# Fitting a Minibinder to the Uromodulin-like 1 SEA Domain

A proline set within a helix marks the centre of this site on the SEA domain of mouse Uromodulin-like 1. A 76-residue minibinder lays its first and third helices over that ring and its neighbours. All structures and binding effects here are computed, not measured in a laboratory.

Target sequence: DAQVFQVTIRIMDRNLTEQILDCSSGEFWNFSRQLFHEVQNSFPQAISDLYRQGRLRMQIVSLQAGSLVVTLRLTLQDPDFSVGVHTLTPMLPVLSVSNVFQVDQQRTFVQDWDE

Starting binder and first lead: SENEEAALRMLLKIVREFVESVKDPEKRKILRKYYEKEAKKLVDKVKNENLSREELRQAMKNFYEKLFAKALELSQ

Backbone model:
């Protein structure tokens, strides 16, 4: 069974560019790699383990202006334990202390995926 | 820094809310005492050890992990 979450991250030291919007570009690839690394490093260990096992996938689903606002979709497959928004919420303050991105903590949040 | 201090405050609040959500009052009391001990250790470490940002991130993760692990232990 899959559980899907949305993480919205406002990054104040990046800007929306044509290159970052082009998912075939080096800029998009470099940004995605850095972002996924920082987000993964912000997870509690149990969630990081799921990521390393390939049971958590991260996808950038939106990039918008405002400095740079990223919407991530997190998909978890068959976790061994109960996972909810509250399980992921502690990642937010951890992510906001990143050395790679200047994150706006007040505009960064986790919610259940809303379609 | 101001951002780091705000992040620490947010983490402490999030984990405190988790502690208070424990329904069994006896387990909640035990976990609350553990929270107070570990939260003090984290705050003291941050105040006294001039941590790099990465060291701060690890300390925050360790604190959170300890609280969740203690809660799981009490559920058994």
């Amino acid at each position: 069974d899959a559980q899907v979450f949305q993480v919205t991250i406002r990054i104040m030291d990046r800007n929306l560019t044509e290159q970052i919007l082009d998912c075939s570009s080096g800029e998009f690839w470099n940004f995605s790699r850095q972002l996924f690394h920082e987000v993964q490093n912000s997870f509690p260990q149990a969630i990081s383990d799921l990521y390393r096992q390939g049971r958590l996938r991260m996808q950038i689903v939106s990039l918008q202006a405002g400095s740079l606002v990223v919407t991530l979709r997190l998909t978890l497959q068959d976790p061994d334990f109960s996972v909810g928004v509250h399980t992921l919420t502690p990642m937010l303050p951890v992510l906001s202390v990143s050395n790679v991105f200047q994150v706006d903590q007040q505009r960064t949040f986790v919610q259940d995926w809303d379609e | 820094s101001e951002n780091e201090e705000a992040a620490l405050r947010m983490l402490l609040k999030i984990v405190r809310e988790f502690v208070e959500s424990v329904k069994d009052p006896e387990k909640r009391k035990i976990l609350r005492k553990y929270y107070e001990k570990e939260a003090k250790k984290l705050v003291d470490k941050v105040k006294n050890e001039n941590l790099s940002r990465e060291e701060l991130r690890q300390a925050m993760k360790n604190f959170y992990e300890k609280l969740f692990a203690k809660a799981l232990e009490l559920s058994q």

## Round 1: A7T and E65L

What do A7T and E65L together do to binding?

Result: They severely impair predicted binding and are dropped. In the starting binder, Ala7 in helix 1 rests on target Pro93, and Glu65 in helix 3 hydrogen-bonds to the backbone of target Gln45. The variant cannot be placed reliably on the target, and neither substitution can be blamed alone.

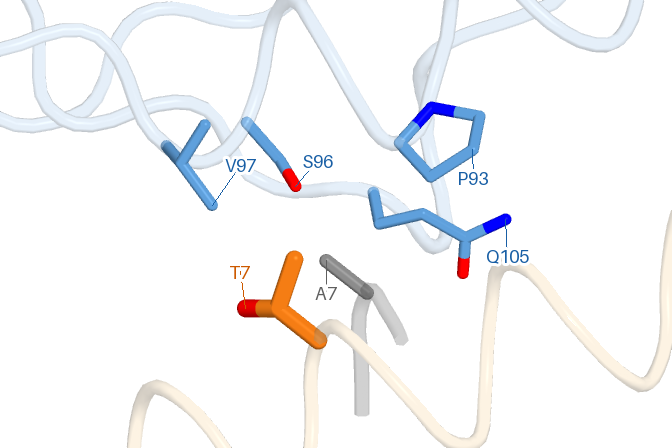
A7T near target Pro93, Ser96, Val97 and Gln105, with the old side chain gray, the new one orange and target residues blue. Here and below, any dashes link polar atoms that lie close in one sampled model; the text follows the consensus of the predictions, so the two can differ.

## Round 2: N3A

Is N3A likely to harm binding?

Result: No, it is predicted to be neutral, and the current lead stays. Alanine loses the hydrogen bond from binder Asn3, early in helix 1, to the backbone of target Ser96. A new bond from the backbone of binder Ala6 to target Gln105 may compensate.

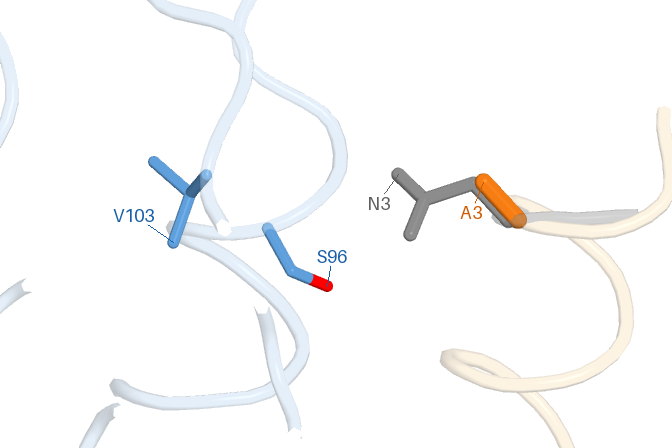
N3A near target Ser96 and Val103.

## Round 3: L56V

Is the L56V variant predicted to be the better binder?

Result: No, it is predicted to be comparable and is not kept. Binder Leu56 in helix 3 only grazes target Val97. Valine settles against that residue, but binder Arg57 stops doing so, suggesting an even trade.

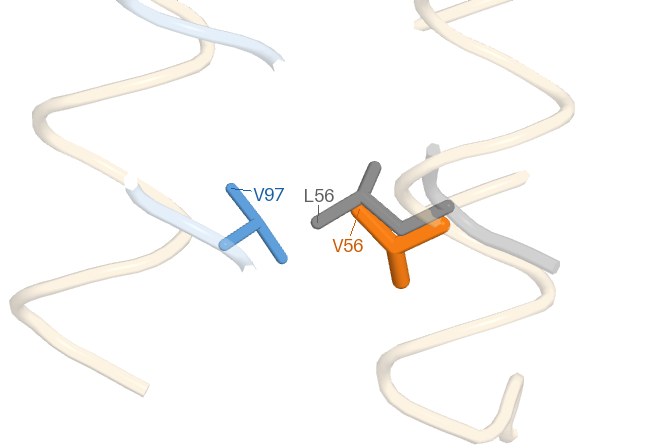
L56V beside target Val97.

## Round 4: E65F

What does E65F do to binding?

Result: It leaves predicted binding about unchanged, so Glu65 stays. The ring exchanges glutamate's hydrogen bond to target Gln45 for nonpolar contact with target Phe43 and Pro44, apparently with no net benefit.

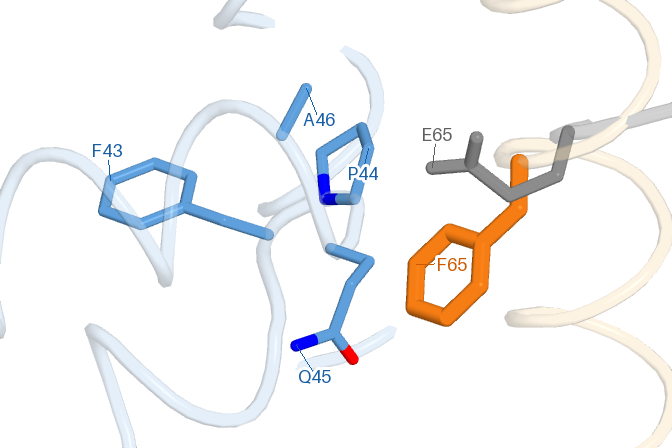
E65F near target Phe43, Pro44, Gln45 and Ala46.

## Round 5: K47E

Is K47E likely to harm binding?

Result: No, it is predicted to be neutral and is set aside. Neither side chain at this position in binder helix 2 has lasting contact with the target, which probably explains why reversing the charge matters little.

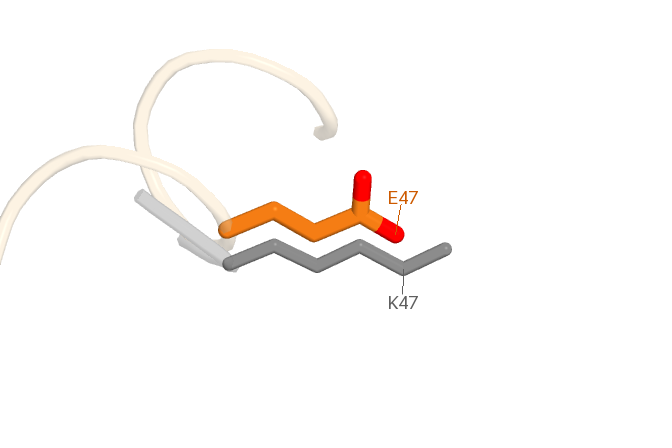
K47E, with no target residue close enough to show.

## Round 6: M10N

Is the M10N variant predicted to be the better binder?

Result: Yes, it is predicted to be far better and becomes the current lead. Binder Met10 in helix 1 lies against target Leu92, Pro93 and Gln105, whereas asparagine hydrogen-bonds to Gln105. A short amide may suit that polar neighbour better than a long, greasy chain. Binder Phe18, Ser21 and Phe68 also gain contact with target Thr87, His86 and Pro44, respectively, so a broader resettling may contribute, although binder Glu65 loses its bond to target Gln45.

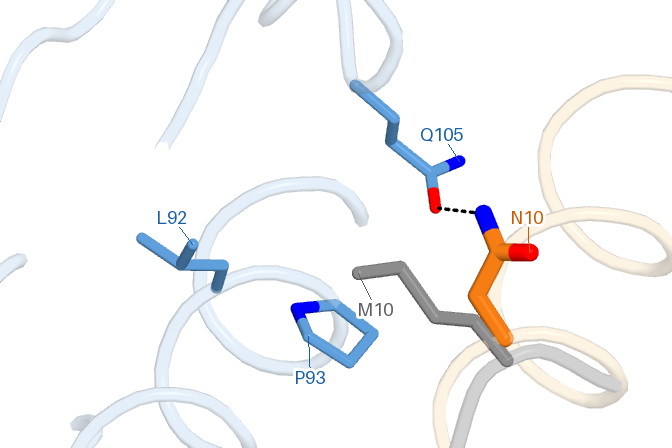
M10N near target Leu92, Pro93 and Gln105.

## Round 7: F68Y

What does F68Y do to binding?

Result: It greatly impairs predicted binding and is rejected. Binder Phe68 in helix 3 occupies a mostly nonpolar patch formed by target Pro44, Ala46, Ile47, Phe81 and Thr87. Tyrosine instead meets target Pro90 and hydrogen-bonds to the backbone of target His86, while binder Val15 and Phe18 lose contacts. The hydroxyl probably fits the patch poorly, redirecting the ring and disturbing helix 1.

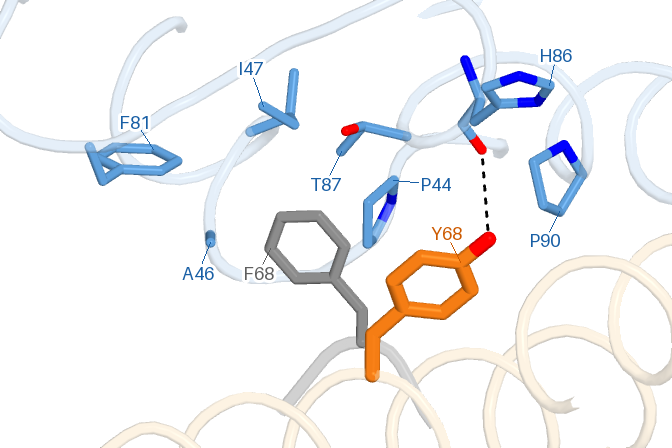
F68Y among target Pro44, Ala46, Ile47, Phe81, His86, Thr87 and Pro90.

## Round 8: A7V

Is A7V likely to harm binding?

Result: No, the predicted effect is neutral, and Ala7 stays. Valine presses against target Pro93, Val97 and Gln105, which alanine only brushes in the current lead, but binder Leu11 loses contact with target Pro90. Valine resembles threonine in shape, so branching alone seems unlikely to explain round 1.

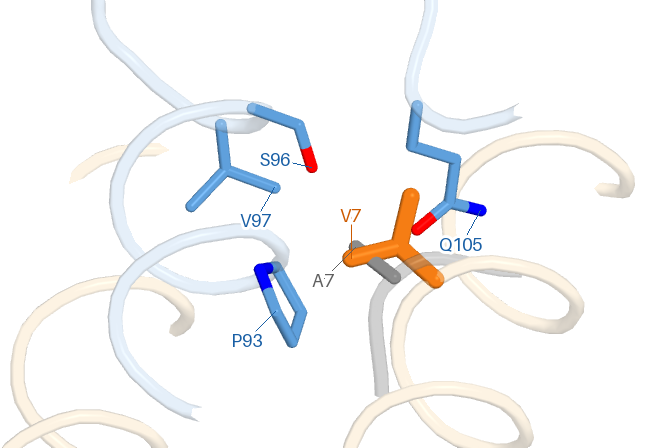
A7V near target Pro93, Ser96, Val97 and Gln105.

## Round 9: N3V and R57Y

Is the variant with N3V and R57Y predicted to bind better?

Result: No, it is predicted to be comparable, and neither substitution is kept. Binder Val3 gives up the bond to target Ser96. Binder Arg57 in helix 3 forms a salt bridge with target Glu38 and hydrogen bonds to target Ser42 and nearby backbone. Tyrosine loses these and leans on target Val94, Val97 and Ser98. The contacts do not clearly explain why this costs so little.

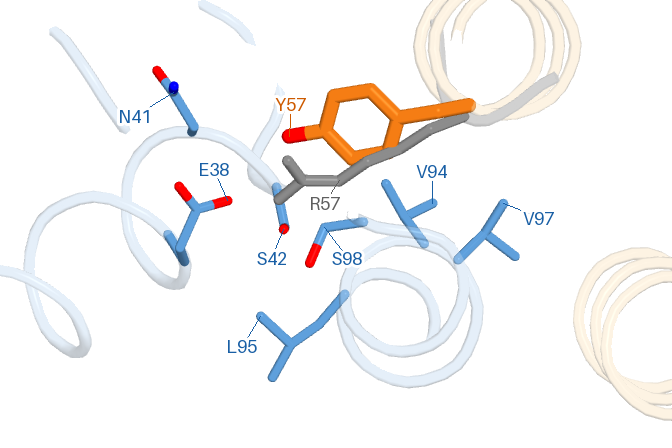
R57Y near target Glu38, Ser42, Val94, Val97 and Ser98.

## Round 10: E65S

What does E65S do to binding?

Result: It slightly enhances predicted binding and joins M10N in the current lead. Serine keeps glutamate's contact with target Pro44 and restores the hydrogen bond to the backbone of target Gln45. Its short reach may suit this close approach. Next door, binder Tyr64 gains contact with target Phe43 and a bond to the backbone of target Leu88.

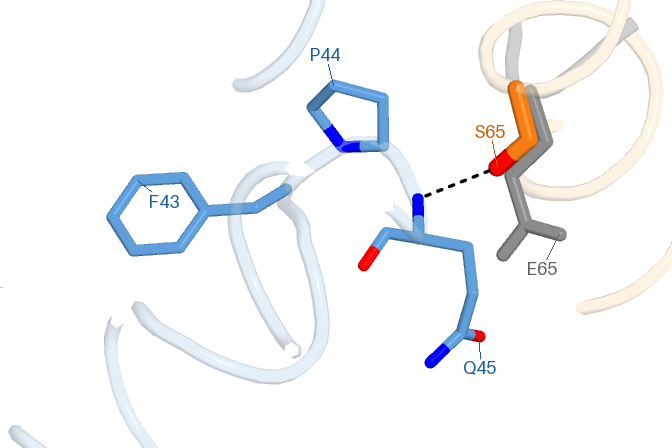
E65S beside target Phe43, Pro44 and Gln45.

## Round 11: I14A and F68V

Are I14A and F68V together likely to harm binding?

Result: No, they are predicted to be beneficial, and both enter the current lead. In binder helix 1, Ala14 keeps isoleucine's contacts with target Thr89 and Pro90 but no longer reaches Pro93. Binder Val68 retains only target Pro44 from phenylalanine's patch. Smaller side chains may let the helices sit more comfortably, but the contacts do not explain the gain, and neither substitution is tested alone.

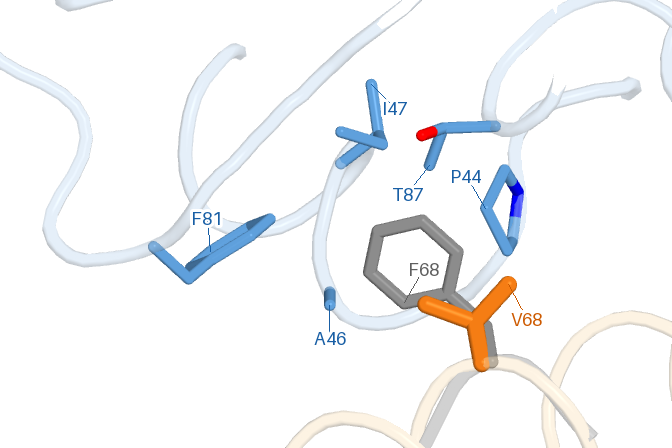
F68V near target Pro44, Ala46, Ile47, Phe81 and Thr87.

## Round 12: N3E and L72I

Is the variant with N3E and L72I predicted to bind better?

Result: No, it is predicted to be comparable, so the current lead stands. Binder Glu3 loses asparagine's bond to target Ser96 and merely skims the surface. In binder helix 3, Ile72 rests on target Phe81 as the chemically similar leucine does.

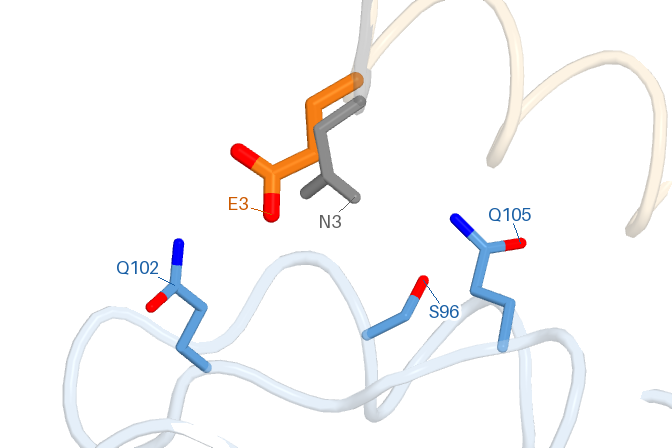
N3E near target Ser96, Gln102 and Gln105.

## Round 13: L11Y

What does L11Y do to binding?

Result: It impairs predicted binding, so Leu11 stays in binder helix 1. Tyrosine keeps leucine's contacts with target Pro90 and Pro93 and adds Val94. However, binder Arg53 loses hydrogen bonds to the target backbone at Ser96 and Val97, as does binder Arg57 at Glu38. The larger ring may nudge helix 3 out of place.

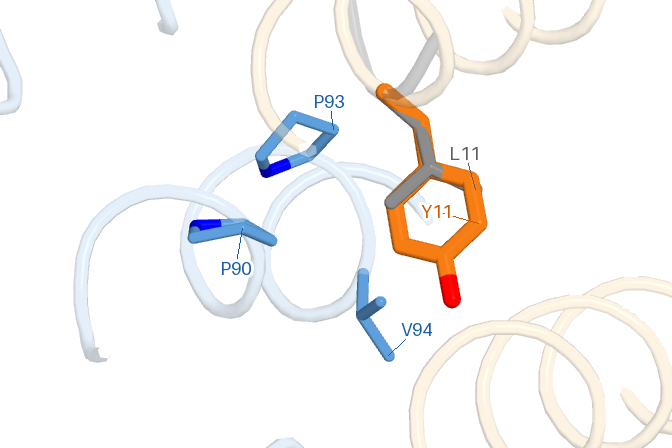
L11Y beside target Pro90, Pro93 and Val94.

## Round 14: F18L

Is F18L likely to harm binding?

Result: No, it is predicted to be neutral and is not kept. Binder Phe18 in helix 1 covers target His86 and Thr87, while leucine reaches only His86. Binder Val68 picks up the Thr87 contact, perhaps making up the difference.

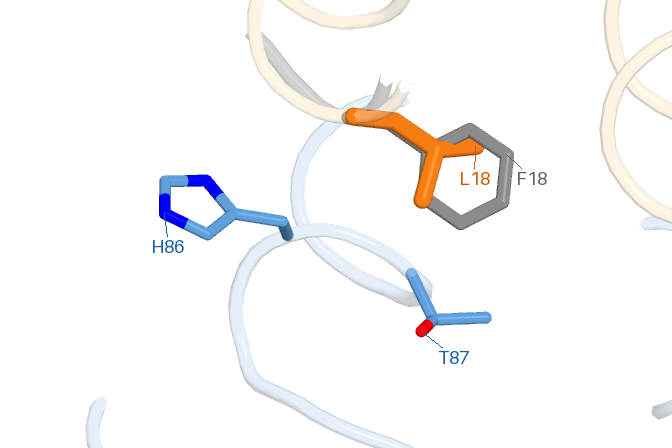
F18L beside target His86 and Thr87.

## The overall best design

The lead from round 11 ranks highest. It carries M10N, I14A, E65S and F68V and is predicted to bind far better than the start, with a confidently modelled interface.

Final binder: SENEEAALRNLLKAVREFVESVKDPEKRKILRKYYEKEAKKLVDKVKNENLSREELRQAMKNFYSKLVAKALELSQ

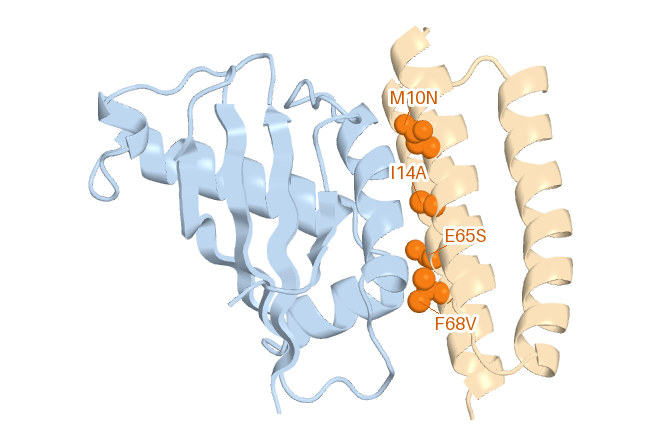
The final complex, with the target pale blue, the binder pale orange and the substituted side chains as orange spheres.

## What this target wants

The predictions favor a nonpolar centre, with binder Leu11, Ala14, Val15, Met60 and Tyr64 covering the target helix around Pro90 and Pro93. Beside it, they favor short hydrogen-bonding side chains: above all asparagine at binder position 10, facing target Gln105, and more modestly serine at 65, facing the backbone of target Gln45. Small nonpolar residues at binder positions 14 and 68 are favored as a pair.

Binder Arg53, Arg57 and Lys61 supply further polar contacts, though Arg57 appears replaceable. Binder positions 3, 18, 47, 56 and 72 tolerate the substitutions tried. The predictions argue against combining A7T with E65L, and against tyrosine at binder position 11 or 68, where new local contacts come with losses on the other helix.